Mutations in a minibinder against a KfrA N-terminal DNA-binding domain-containing protein

The target was a KfrA N-terminal DNA-binding domain-containing protein from Pseudomonadota.

Target sequence: MARTADLLTADLFEVPVAVRPTPGALAVGPALRGLLSDILKRSPMTRHEVAARMSELTGEHISKHQLDSWTAESREGWRFPLEYLPALEETIHTHEITAWIADLRGARLSIGREALEAQLGRVAQMRDELARQERQLKKLLGEAQ

Starting binder sequence: MSESERQVIAALEANGYTYDVFFDEEDGDIVFYAKTKNGFQLLAALNEDDEVTIVMIQYRNGAQELLDIDLEQLKQVIKELAAQ

All structures and binding outcomes described here were predicted by computation, and none was measured.

1. The first mutant combined D24Y and G62W, and was predicted to destabilize the complex greatly relative to the starting design. Binder Asp24, on the first strand, had formed a salt bridge with target Lys64 and rested against target His65, while binder Gly62 only grazed target Arg79. The mutant could not be placed reliably on the target. Losing the charge pair or adding bulky rings could have been responsible, and the starting design remained the current lead.

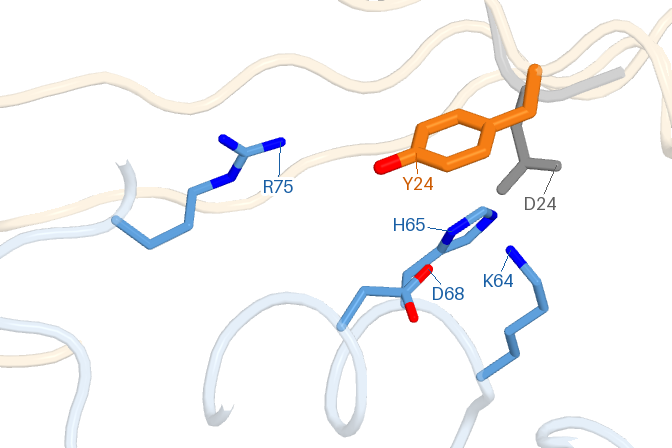
The D24Y mutation, with the old side chain in gray, the new one in orange, and target Lys64, His65, Asp68 and Arg75 in blue. In every panel, a dashed line is a polar contact in that particular model; the description keeps to bonds found in a majority of the models.

2. With E26R and L43R, the modelled interaction got weaker. Binder Glu26 had reached from a loop to pair with target Lys64, and binder Leu43, on the third strand, had lain against target His65 and Trp78. The new contacts were uncertain, but added positive charge probably suited this lysine- and arginine-bearing surface poorly.

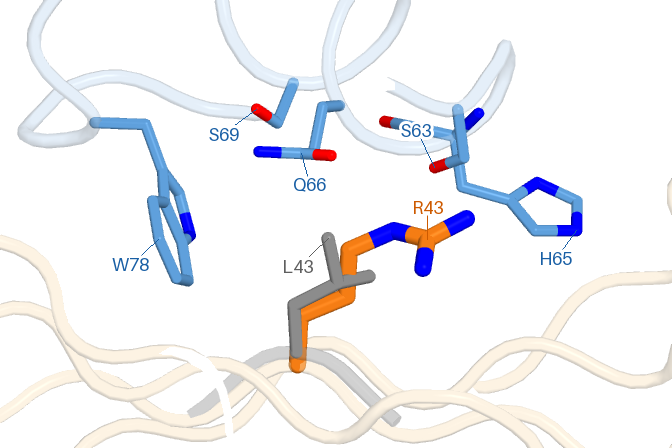
L43R overlaid on the lead's pose, with target Ser63, His65, Gln66, Ser69 and Trp78.

3. L42Q alone was predicted to destabilize the complex severely. Binder Leu42 had made only marginal contact with target Trp78, and the mutant had no dependable pose, so the contacts did not explain the loss. Because side chains alternate faces along a strand, this leucine may have supported the binder's core, where a polar glutamine would fit badly.

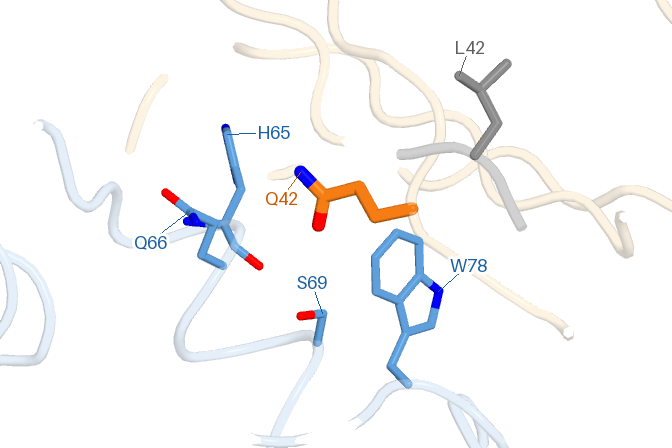
L42Q superimposed on the lead's pose, alongside target His65, Gln66, Ser69 and Trp78.

4. Pairing Y33D with I54F made the modelled interaction much stronger. On the second strand, binder Tyr33 had leaned on target Ser69, Arg75 and Trp78, whereas the new aspartate formed a salt bridge with Arg75 and a hydrogen bond with Trp78. On the fourth strand, binder Phe54 kept the isoleucine's contacts with target His65 and Gln66 and also reached Ser63. Elsewhere, binder Gln41 moved its hydrogen bond from the backbone of target Gly77 to that of Glu76, binder Gln64 bonded to target Trp70, and binder Leu66 met target Gln66. Better charge matching and broader packing may both have helped. Both mutations were carried forward in the current lead.

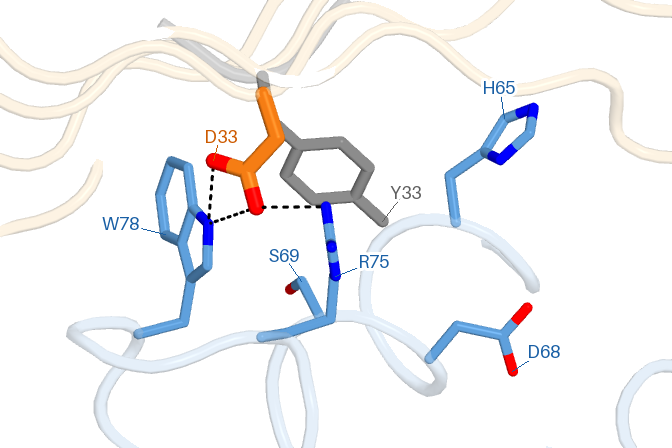
Y33D among target His65, Asp68, Ser69, Arg75 and Trp78.

5. Q41L with L66V left the modelled interaction essentially unchanged. Binder Leu41 still lay against target Gly77 and Trp78, but could not make the glutamine's hydrogen bond to the backbone of target Glu76. The shorter binder Val66 scarcely reached target Gln66, and a salt bridge between binder Asp20 and target Arg75 disappeared. These contacts seemed dispensable here, or their loss was offset. Neither mutation was kept.

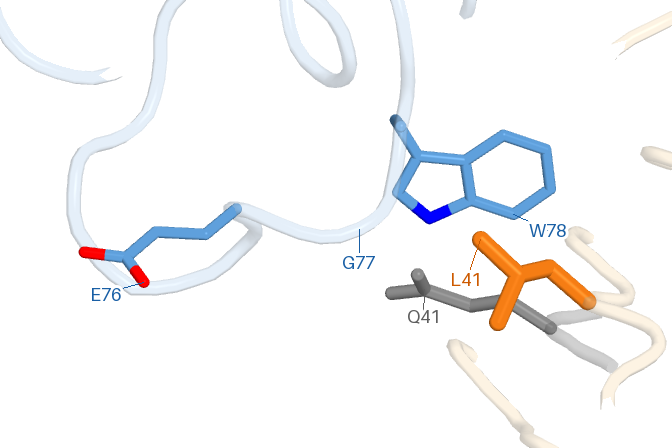
Q41L beside target Glu76, Gly77 and Trp78.

6. The mutant carrying E26L and Q41V was predicted to destabilize the complex markedly. Binder Leu26 touched target His48 and Lys64 as the glutamate had, but offered them no negative charge. Binder Val41 kept contact with target Trp78 while losing Gly77 and the backbone bond to Glu76. Binder Asp20 also lost its salt bridge, and binder Asp33 its packing against target Trp78. Either the missing charge or the short, branched valine could have been costly.

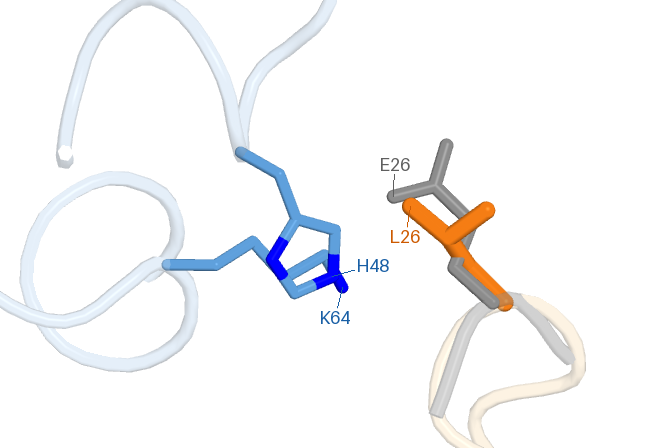
E26L next to target His48 and Lys64.

7. The modelled interaction got far weaker with L42D and F54A. Binder Ala54 retained target His65 but no longer reached Ser63 or Gln66, and binder Gln41 lost its bond to the backbone of target Glu76. Binder Asp42, like the leucine, hardly touched target Trp78. Removing the ring plausibly cost packing, although the earlier L42Q result suggested that a polar residue at binder position 42 could be damaging by itself.

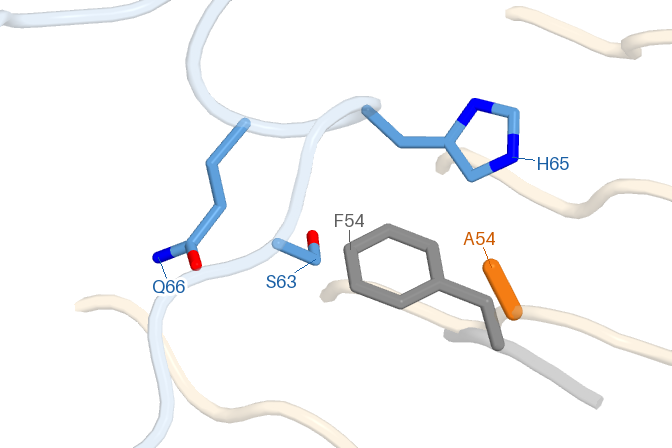
F54A with target Ser63, His65 and Gln66.

8. Together, F22V and D27A were predicted to stabilize the complex. Both reduced direct contact: binder Val22 largely withdrew from target Arg75, and binder Ala27 gave up the aspartate's hydrogen bond to target His48. However, neighbouring binder Glu26 gained hydrogen bonds to target Thr46 and to the side chain and backbone of His48. Removing an adjacent acid may have let the glutamate settle there, though neither mutation was tested alone. This mutant became the current lead.

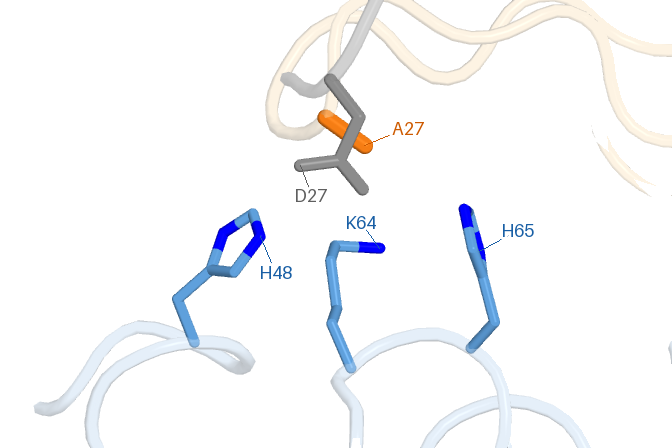
D27A near target His48, Lys64 and His65.

9. R6K made no appreciable difference to the modelled interaction. Binder position 6 lay in the first helix, and neither arginine nor lysine made lasting contact with the target. An exchange that preserved charge away from the interface probably had little to disturb, and the current lead kept Arg6.

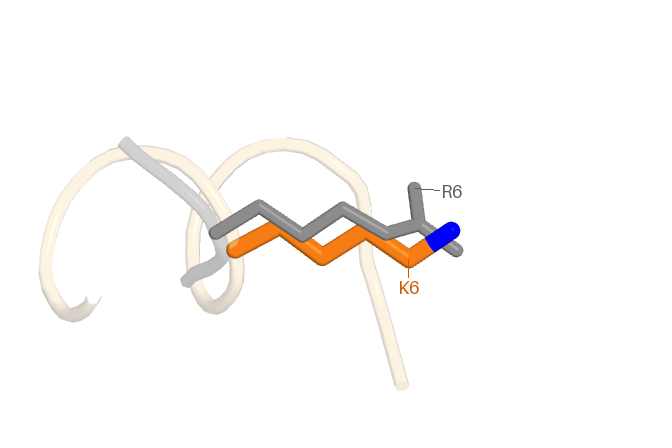
R6K, with no target residue close enough to be drawn.

10. Combining D24N and F54Y weakened the modelled interaction sharply. Binder Asp24 had paired with target Lys64 while sitting near the like charge of target Asp68, so asparagine would remove an attraction as well as a possible repulsion. Tyrosine added a hydroxyl to the binder ring that had rested on target His65 and Gln66. No trustworthy pose emerged, and the effects could not be separated.

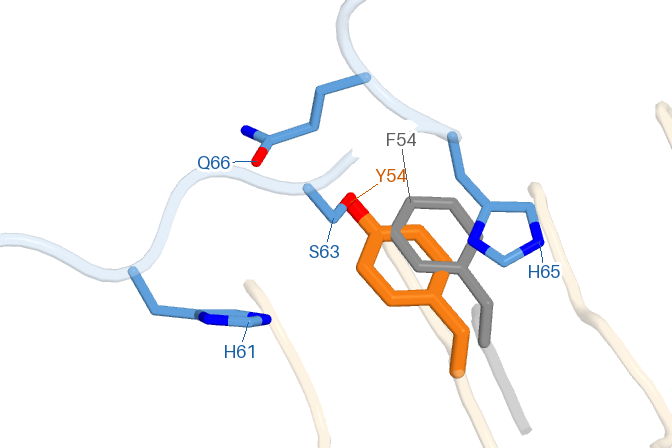
F54Y alongside target His61, Ser63, His65 and Gln66.

11. A27D and Q41L were predicted to destabilize the complex substantially. The restored binder Asp27 bonded to target His48 again, and binder Glu26 lost its hydrogen bonds to target Thr46 and His48. Binder Leu41 stayed against target Gly77 and Trp78 without the backbone bond to Glu76. Since Q41L had been tolerated in mutant 5, albeit in another background, competition between the adjacent loop acids seemed the likelier cause.

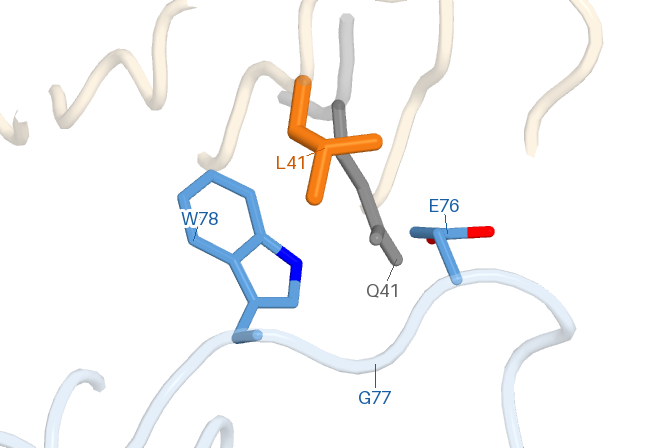
Q41L shown with target Glu76, Gly77 and Trp78.

12. A much weaker modelled interaction followed from D24Q and F54K. Glutamine removed the binder charge that had paired with target Lys64, and lysine put a flexible, positive chain where a flat ring had covered target His65 and Gln66. The mutant's placement was unreliable. Both changes were plausible liabilities, but, as in mutant 10, their shares were unknown.

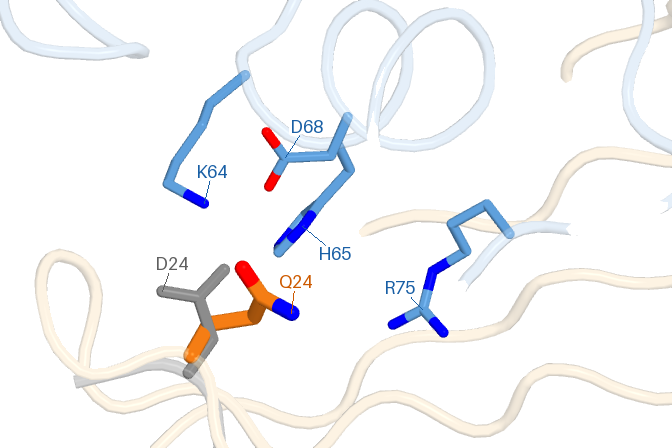
D24Q overlaid on the lead's pose, with target Lys64, His65, Asp68 and Arg75.

13. K35G with F54T was predicted to destabilize the complex greatly. Binder Lys35 had only brushed target Glu76, while binder Phe54 had packed against target His65 and Gln66. The prediction gave no clear arrangement for the mutant. Threonine offered less packing surface than the ring, and glycine may have loosened the binder's second strand.

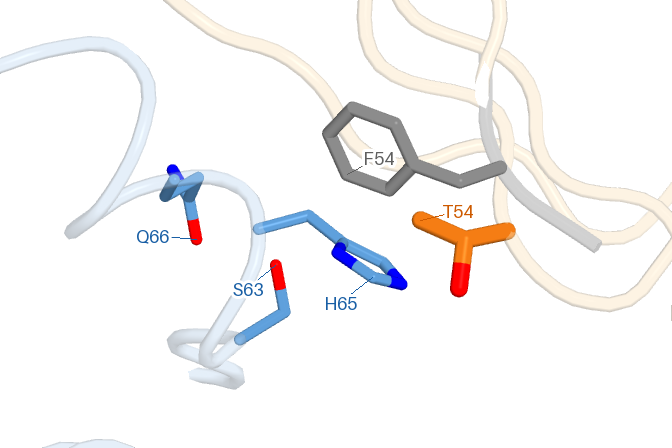
F54T beside target Ser63, His65 and Gln66.

14. When D29T and K35N were introduced, the modelled interaction became far weaker. Binder Asp29, on the second strand, had both touched and hydrogen-bonded to target His65, whereas binder Lys35 had little direct contact. Threonine may have been unable to reproduce the carboxylate's bond to the histidine. With no reliable pose, however, a cost from replacing the lysine remained possible too.

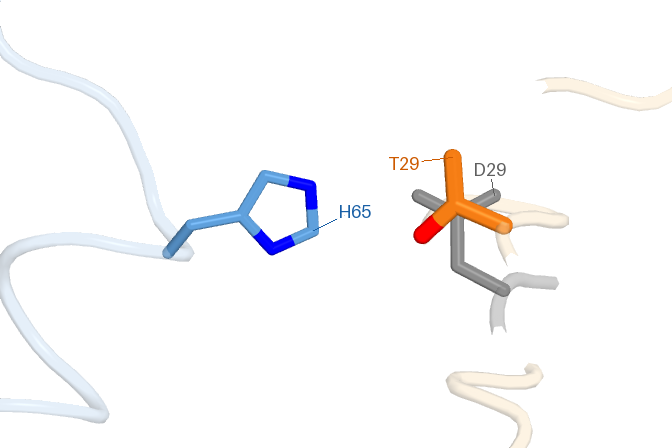
D29T next to target His65.

15. The A45Q and L66K mutations were predicted to destabilize the complex heavily. Binder Ala45, on the third strand, had sat against target His65, and binder Leu66, on the fifth, against target Gln66. The new contacts could not be established. Glutamine may have crowded a space suited to a methyl group, or lysine may have fitted poorly where leucine and valine had both been tolerated.

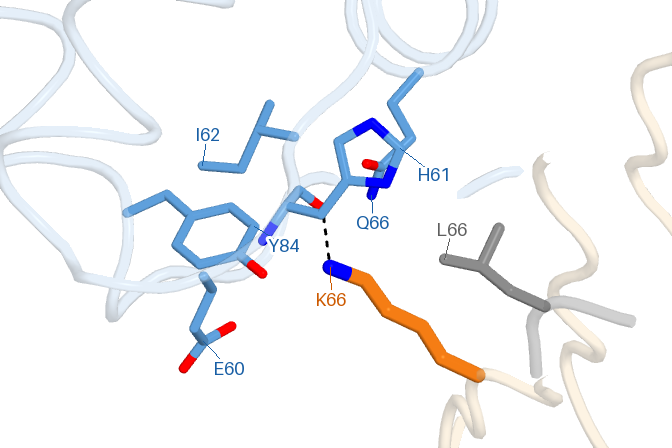
L66K among target Glu60, His61, Ile62, Gln66 and Tyr84.

16. E26K plus Q58M made the modelled interaction much weaker. Binder Glu26 had hydrogen-bonded to target Thr46 and His48 and to the backbone of Arg47 and His48. Binder Gln58 had bonded to the backbone of target Gly77 and Arg79 while lying against Trp78. Although the mutant's pose was uncertain, lysine reversed the charge beside a basic patch and methionine lacked the bonding amide, so either set of bonds could have failed.

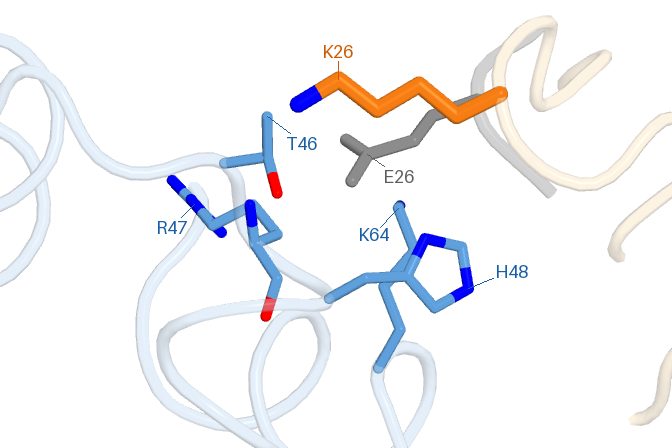
E26K superimposed on the lead's pose, with target Thr46, Arg47, His48 and Lys64.

17. On its own, L43A was predicted to stabilize the complex. Binder Leu43 had contacted target His65, Arg75 and Trp78, and alanine kept only Trp78. Meanwhile, binder Ala27 came to rest against target Lys64, and binder Lys35 gained a hydrogen bond to the backbone of target Glu76. A smaller side chain in the middle of the sheet may have let the surrounding residues seat more closely. L43A was carried forward into the current lead.

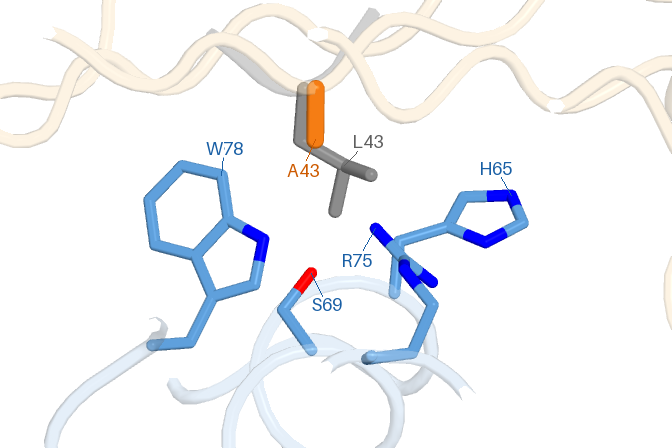
L43A with target His65, Ser69, Arg75 and Trp78.

18. With D20K and I57E, the modelled interaction weakened drastically. Binder Asp20 had only skimmed target Ser74, as binder Ile57 had target Trp78, and the mutant could not be positioned with confidence. Those slight contacts did not account for the result. Lysine might have been repelled by target Arg75, or glutamate might have disrupted the binder's hydrophobic interior.

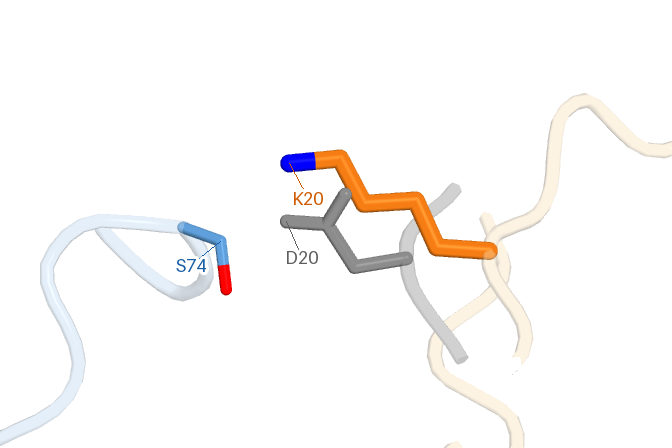
D20K near target Ser74.

19. N61Y was predicted to destabilize the complex severely. Binder Asn61 sat in a loop with only a glancing contact to target Arg79, and the mutant yielded no reliable pose, so the contacts offered no explanation. Asparagine readily adopts turn conformations that tyrosine disfavors, which may have mattered for this loop.

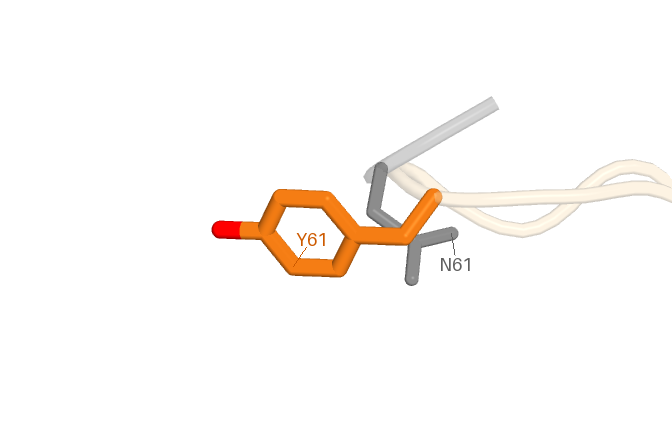
N61Y, with no target residue near enough to appear.

The best design overall was mutant 17, which carried F22V, D27A, Y33D, L43A and I54F. Its modelled interaction was much stronger than that of the starting design, and its interface was predicted with confidence.

Final binder sequence: MSESERQVIAALEANGYTYDVVFDEEAGDIVFDAKTKNGFQLAAALNEDDEVTFVMIQYRNGAQELLDIDLEQLKQVIKELAAQ

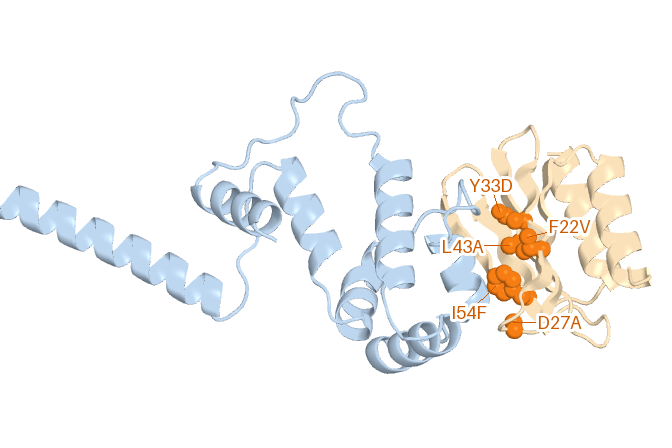
The whole final complex, with the target in pale blue, the binder in pale orange and the side chains that differ from the start as orange spheres.

Against this target, the predictions favored a binder sheet with acids placed opposite particular partners. Binder Asp24 paired with target Lys64, binder Asp29 bonded to target His65, and binder Asp33 engaged target Arg75 and Trp78. In the adjoining loop, binder Glu26 bonded to target Thr46 and the backbone of His48, an arrangement seen with alanine rather than another acid at binder position 27.

For packing, the favored design set binder Phe54 against target His65 and Gln66, with binder Met56 and Leu66 also meeting that glutamine. It kept small side chains in the middle, with binder Ala43 against target Trp78 and binder Ala45 against target His65. Binder Lys35, Gln41, Gln58 and Gln64 supplied hydrogen bonds to the backbone of the target loop from Glu76 to Arg79, although leucine was tolerated at binder position 41 in one background. Among these preferences, only alanine at position 43 was isolated by a single mutation, and the rest came from paired mutations or modelled contacts.

The predictions disfavored polar replacements for binder Leu42 and tyrosine in place of binder Asn61, even though both positions scarcely touched the target. They also went against mutants that removed the acids at binder positions 24, 26 or 29, replaced binder Phe54, or brought new positive charge toward this already basic surface.